The binder covers a helical surface of cytochrome c556 where small and nonpolar residues lie among lysines, with a few aspartates nearby. It is a 65-residue minibinder that meets this surface with its second and third helices. Nothing here is measured in a laboratory: the structures are computed, and so is the effect of each mutation.

Target sequence: MKKLSLLLTSLALLNASYAYAGPIEDQIKYRQSAYSFIGWNTNKIKSQLDKPETFSKEDVIAAANAIAAAANSGLGALYGPGTDQGEGWHKTRLKPEFFQKPEEAKKVAIAFNLEANEFAKVAETGDPVQIKAKFGKLTQSCKACHDSFREKDPK

Starting binder: DLFPGDSVSPEMFAYIERLMNSGDKELQNRAFEIIQDGLEKVTDKADRIRLADLLLKLVDIMMKQ

Folding the sequences together gives this model.
Amino acid sequence: MKKLSLLLTSLALLNASYAYAGPIEDQIKYRQSAYSFIGWNTNKIKSQLDKPETFSKEDVIAAANAIAAAANSGLGALYGPGTDQGEGWHKTRLKPEFFQKPEEAKKVAIAFNLEANEFAKVAETGDPVQIKAKFGKLTQSCKACHDSFREKDPK
Amino acid sequence: DLFPGDSVSPEMFAYIERLMNSGDKELQNRAFEIIQDGLEKVTDKADRIRLADLLLKLVDIMMKQ
């Protein structure tokens, strides 16, 4: 009884240190949903910048804040061990390198978080040239992660 | 210094467009860096607008990959 109780207590403490968001399938589903939402808001901003005659500062700010909120939501909890394999809504495209190169993965994740929050600040200026420039930096941070850790072709 | 004055030469715009349309990721990344440097240094309003519009076009090209 005492030895089993100590073992169960130790396992509970170790599990509490790794607060990942549930089963592998759910983690993959939630992050696929989060990045689809980010992509939708990124495309709304791009469309606003492409059509200055219908530009809405308020719509750009709303989309920027939505992206920043997603970036700030603790997405790291959706990258538990083994989530480079399996299926959420679709088969994951996450490369195994994400787990094999944790310092590089951390760098690109931090860069995206930074650029998402900085873009939301620049969106408040309403200056189309500054917003376009900072949008370029935001999308480059997305591409950096995709180029390193997302599979290009479904084969 | 790729942008020594207040404006952008026609030759520099042509060079940027050649890099953007090269189909080469390294040359496209170079174009991205050049445009961003221009947006920090160039003061001519029309040229700044043109650089920002080129940047959006480059974003389209790079997002398709």

In the starting design, binder helix 2 lays F32, Q36 and L39 along the target stretch from A133 to Q140. Helix 3 contributes the nonpolar A52, L55, L56, V59 and M62, while its D53 and D60 form salt bridges with target K132 and K46, respectively.

## Mutant 1: A52G/V59A

As a result of A52G/V59A, much of the predicted affinity is lost. Before the change, A52 rests against target V129 and K132, and V59 against target T139. The mutant cannot be placed reliably on the target. Both mutations remove nonpolar surface, and glycine also tends to destabilize helices, so either could be responsible.

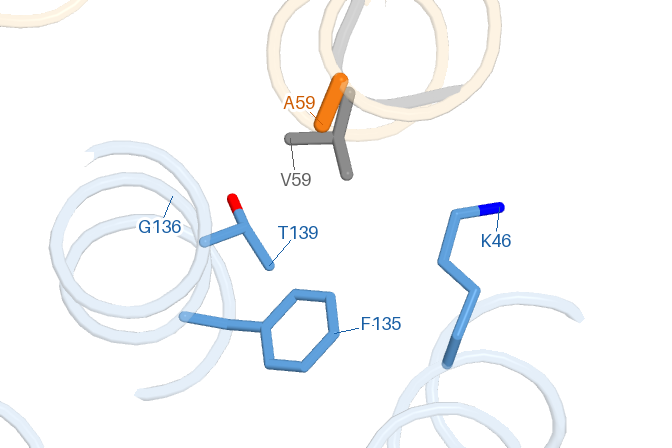
V59A is overlaid on the earlier design's pose, with the old side chain gray, the new one orange, and target K46, F135, G136 and T139 blue. Only one of the repeated predictions is pictured each time, with dashes for its possible hydrogen bonds; the text goes by what most predictions agree on, which may be fewer bonds.

## Mutant 2: Q36M/M62Q

The Q36M/M62Q form is predicted to grip the target more tightly. Position 36 exchanges a hydrogen bond to the backbone of target A133 for packing against that residue, and keeps its contact with target K137. Q62 lies against target K143, as the methionine does before it. M36 plausibly suits the alanine methyl group and the lysine's hydrocarbon stem, but the gain cannot be assigned to either mutation alone. Both are carried forward.

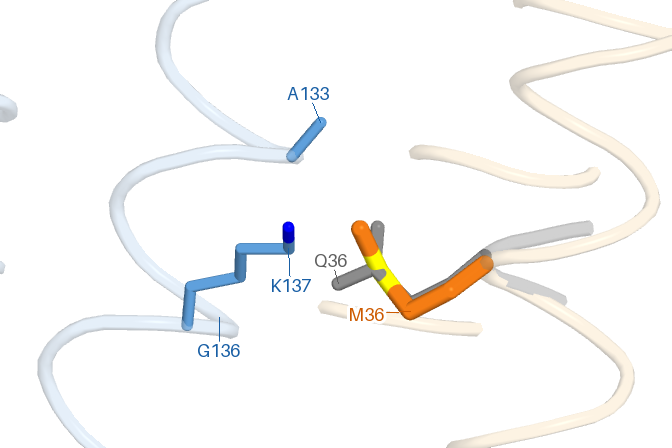
Q36M is shown with target A133, G136 and K137.

## Mutant 3: V59L/D60N

In the V59L/D60N mutant, the modelled interaction is weaker than in the best design so far. L59 reaches target F135 but gives up valine's contacts with target K46 and T139. N60 replaces the salt bridge to K46 with a hydrogen bond. The shifted packing, the lost charge or both may account for the decline.

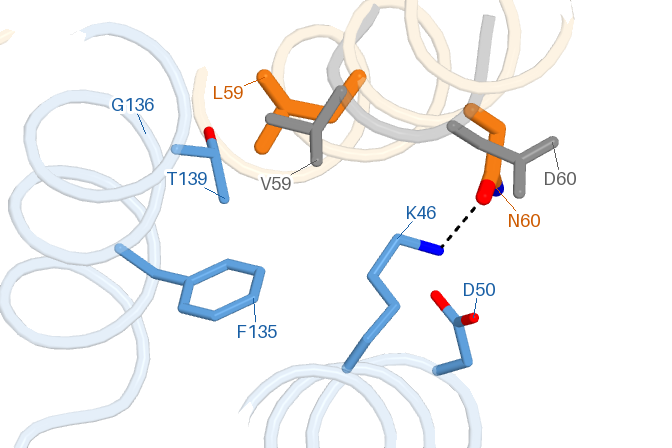
V59L/D60N is shown with target K46, D50, F135, G136 and T139.

## Mutant 4: K25E

In the K25E mutant, predicted recognition of the target is essentially intact. On helix 2, K25 pairs with target D147 but sits near the positive target K152. E25 pairs instead with target K143 and sits near the negative D147. Either charge meets both attraction and repulsion, which may explain the even trade. K25 stays.

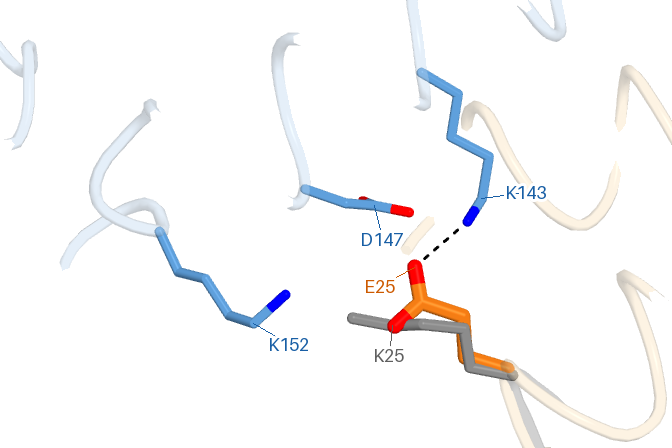
K25E is shown with target K143, D147 and K152.

## Mutant 5: N29K

Here N29K is examined, and computed binding is diminished by it. N29, on helix 2, forms a hydrogen bond with target Q140, whereas the lysine finds no lasting partner. Binder Q62 picks up a hydrogen bond to Q140, apparently without making up the difference.

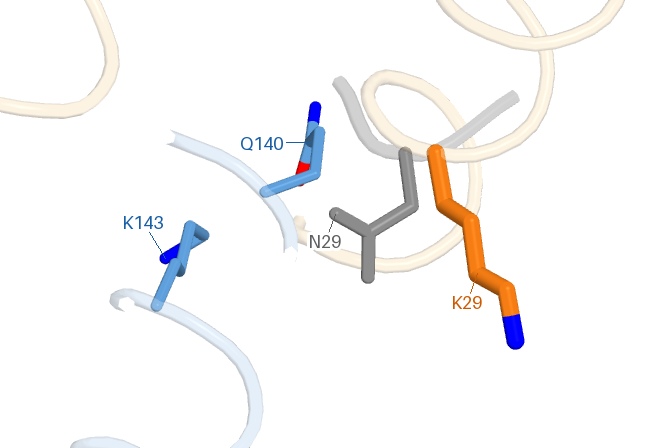
N29K is shown with target Q140 and K143.

## Mutant 6: F32Q

As a result of F32Q, predicted affinity falls sharply. The phenylalanine ring lies over target G136, between K137 and Q140. Because glycine has no side chain, it leaves a shallow space that a broad ring can cover. Glutamine probably fills this space poorly, although the mutant yields no dependable complex to inspect.

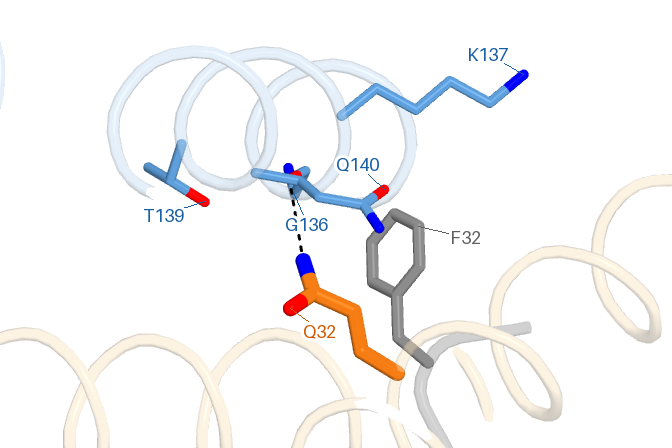
F32Q is shown with target G136, K137, T139 and Q140.

## Mutant 7: F32T

The F32T form is expected to grip the target far less tightly, and its position on the target is uncertain. Threonine is likely too short to replace the ring over target G136, and its branching near the backbone is unfavorable in a helix.

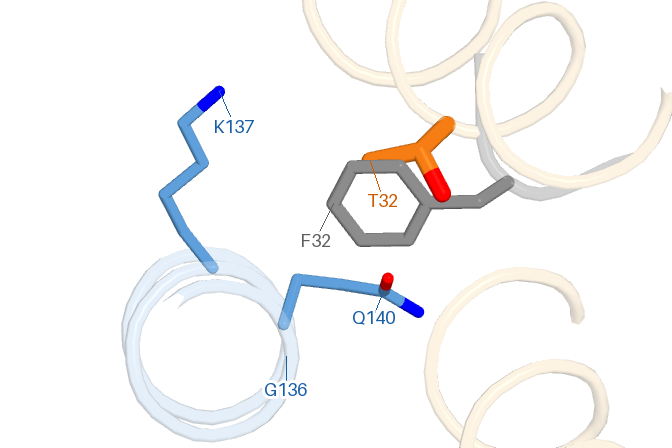
F32T is shown with target G136, K137 and Q140.

## Mutant 8: L56Y

In the L56Y mutant, the predicted interaction is greatly weakened. L56 sits among target L49, K46 and K132, where an aliphatic side chain can meet both the leucine and the lysine stems. Tyrosine may be too bulky or too polar for this site, but no trustworthy arrangement of the mutant emerges to settle the question.

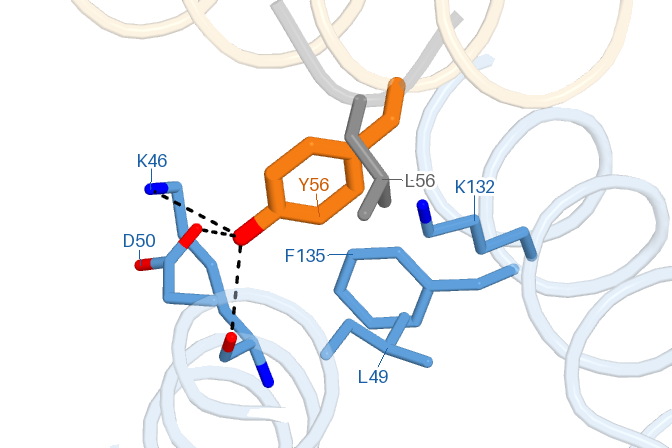
L56Y is shown with target K46, L49, D50, K132 and F135.

## Mutant 9: N29L/F32Q

In the N29L/F32Q mutant, computed recognition is much poorer, with no well-defined binding mode. The mutations remove both the amide that bonds to target Q140 and the ring that covers target G136. Since F32Q alone causes a large decline, the result says little about leucine at position 29.

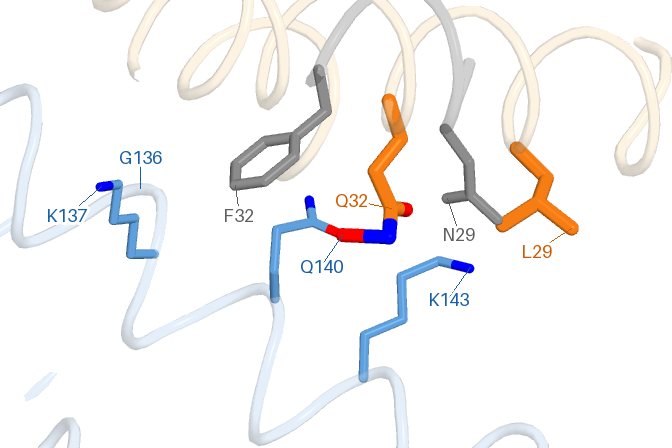
N29L/F32Q is shown with target G136, K137, Q140 and K143.

## Mutant 10: V59I

The next mutation is V59I, and predicted binding is enhanced by it. Isoleucine keeps valine's contacts with target K46 and T139 and also reaches target F135. It retains valine's branch at the beta carbon while adding one carbon, which may let it extend without losing the original packing. Leucine, in mutant 3, branches farther out and loses that packing, though D60N clouds the comparison. V59I is carried forward.

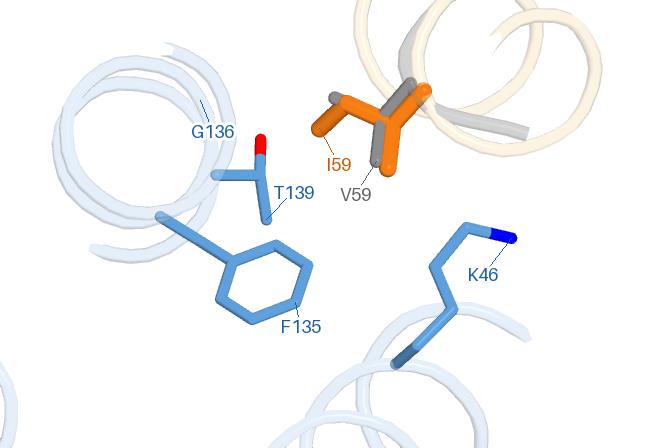
V59I is shown with target K46, F135, G136 and T139.

## Mutant 11: K25E with I59 present

As a result of K25E in this new background, predicted affinity is neither appreciably gained nor lost. K25 here lies near target K152 and makes no salt bridge. E25 again pairs with target K143, but its closeness to target D147 may offset the benefit. The lysine is retained.

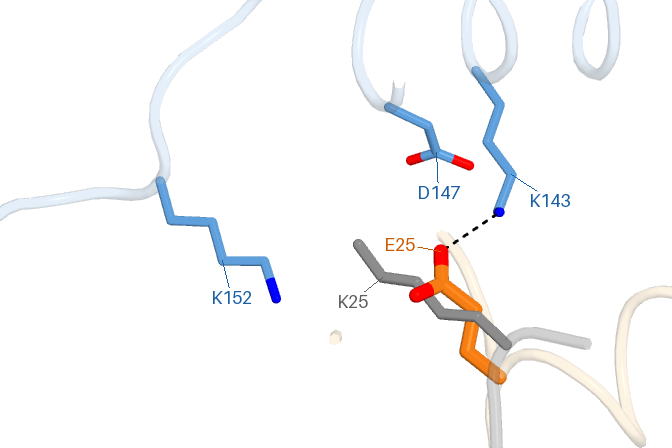
K25E is shown beside target K143, D147 and K152.

## Mutant 12: F32V

The F32V form holds the target far less tightly in the prediction. V32 still contacts target Q140 but no longer covers G136. Binder M36 now meets that glycine and loses its contact with target A133. Taken with F32Q and F32T, this suggests that the site needs the ring's size and shape as well as its nonpolar character.

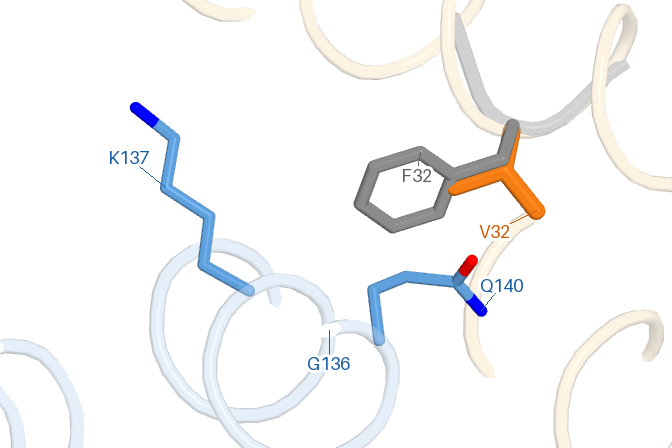
F32V is shown with target G136, K137 and Q140.

## Mutant 13: D53S

In the D53S mutant, the modelled interaction is weakened. The salt bridge to target K132 disappears, and the short, neutral serine makes no persistent contact in its place. A negative charge therefore appears useful opposite this lysine.

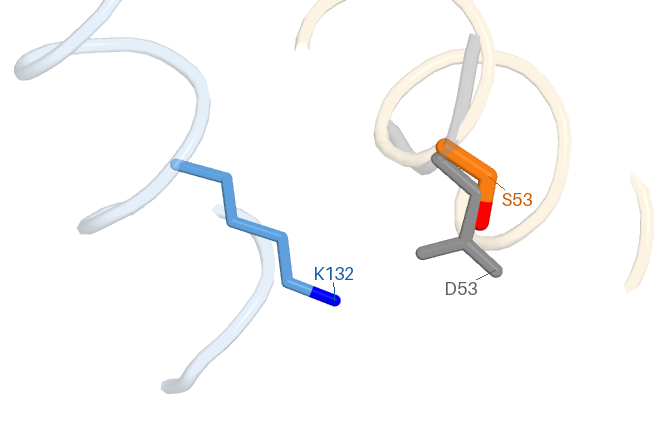
D53S is shown with target K132.

## Mutant 14: L39S

In the L39S mutant, predicted recognition is far poorer. L39 rests against target A133, a nonpolar contact that serine is unlikely to reproduce. The leucine might also support the binder's own fold, but the mutant complex is too uncertain to distinguish these explanations.

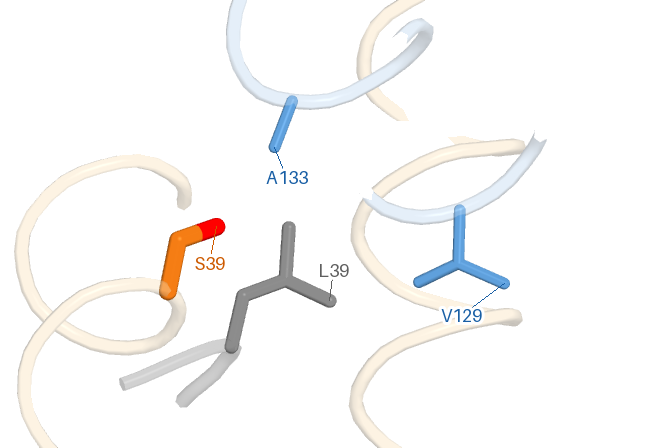
L39S is shown with target V129 and A133.

## Mutant 15: L55V

Here L55V is examined, and computed binding is enhanced by it. L55 presses against target A133 and G136, whereas V55 only grazes target K132 and G136. Binder L39 also loses its contact with A133. These reduced contacts do not explain the gain, though a smaller side chain might let the surrounding residues settle more comfortably. L55V joins the best design so far.

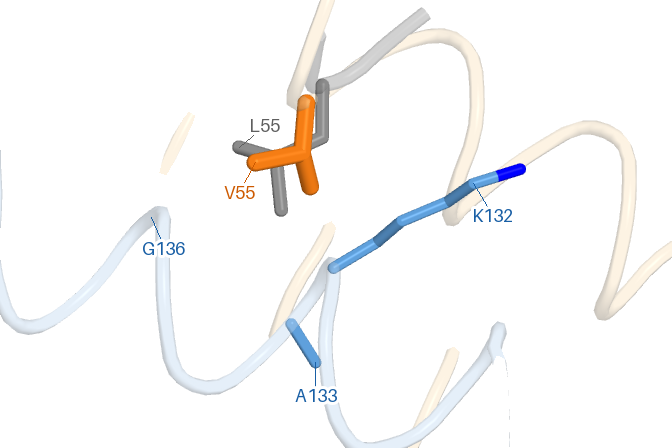
L55V is shown with target K132, A133 and G136.

## Mutant 16: V55P

As a result of V55P, a great deal of predicted affinity is lost. Proline brushes target K132 and G136 just as valine does, and binder L56 even gains contact with target F135. The cause may instead lie in the backbone, since proline lacks the amide hydrogen needed for regular hydrogen bonding within helix 3.

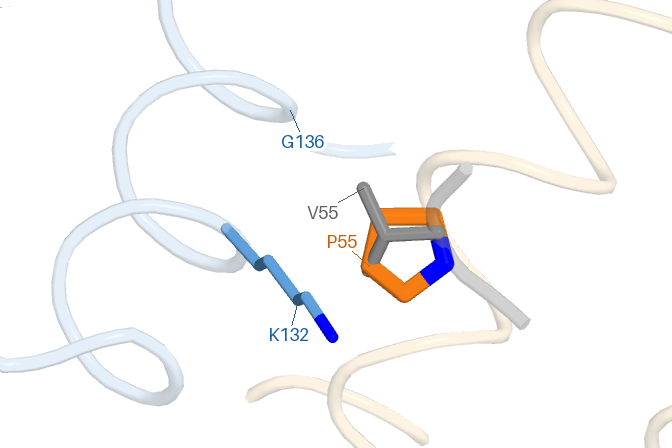
V55P is shown with target K132 and G136.

## Mutant 17: K25R/V55L

The K25R/V55L form is predicted to grip the target much less tightly. R25 keeps the salt bridge to target D147 but brings its charge near target K143 and K152. L55 and L39 recover their earlier contacts, while F32 loses target K137 and I59 loses target T139. Reversing the favorable L55V probably explains part of the decline, and repulsion of the arginine may add to it.

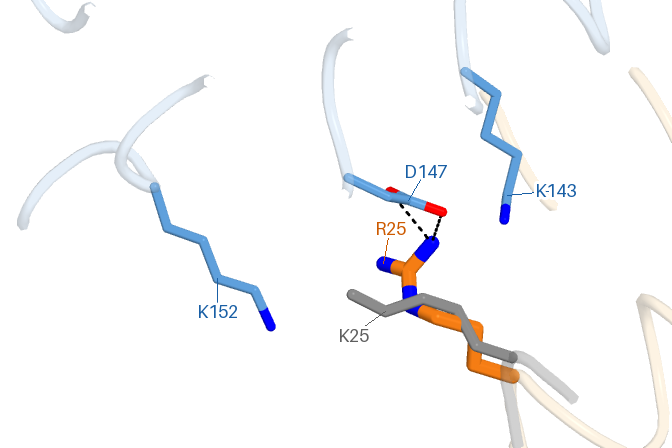
K25R is shown with target K143, D147 and K152.

## The resulting design

The best design overall is mutant 15, which carries Q36M/L55V/V59I/M62Q. Its interface is modelled with confidence, and its predicted binding is far better than that of the starting design.

Final binder: DLFPGDSVSPEMFAYIERLMNSGDKELQNRAFEIIMDGLEKVTDKADRIRLADLVLKLIDIQMKQ

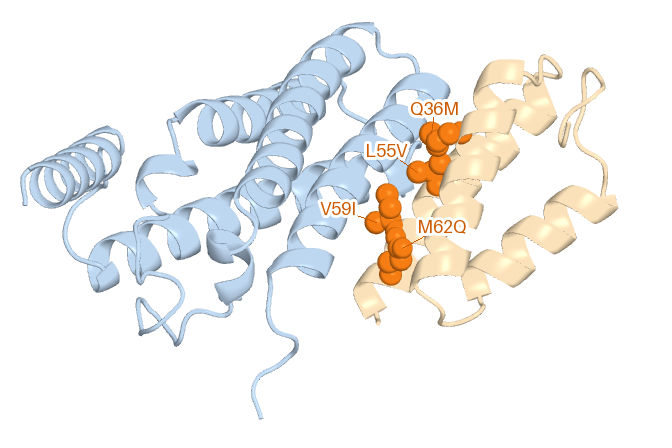
The final complex shows the target in pale blue and the binder in pale orange, with side chains that differ from the start as orange spheres.

The predictions favor a closely fitted nonpolar center. On binder helix 2, this means phenylalanine at 32 over target G136 and leucine at 39, with methionine at 36 favored when introduced alongside glutamine at 62. On helix 3, it means leucine at 56 against target L49, isoleucine at 59 reaching target K46, F135 and T139, and valine rather than leucine at 55.

Around this center, the predictions favor binder N29, which can bond to target Q140, and D53 opposite target K132. Binder A52 and D60 are reasonable to keep, although neither is tested alone, and position 25 accepts lysine or glutamate about equally. The changes to avoid, by these predictions, are smaller or polar replacements for F32, serine at 39 or 53, lysine at 29, tyrosine at 56 and proline at 55.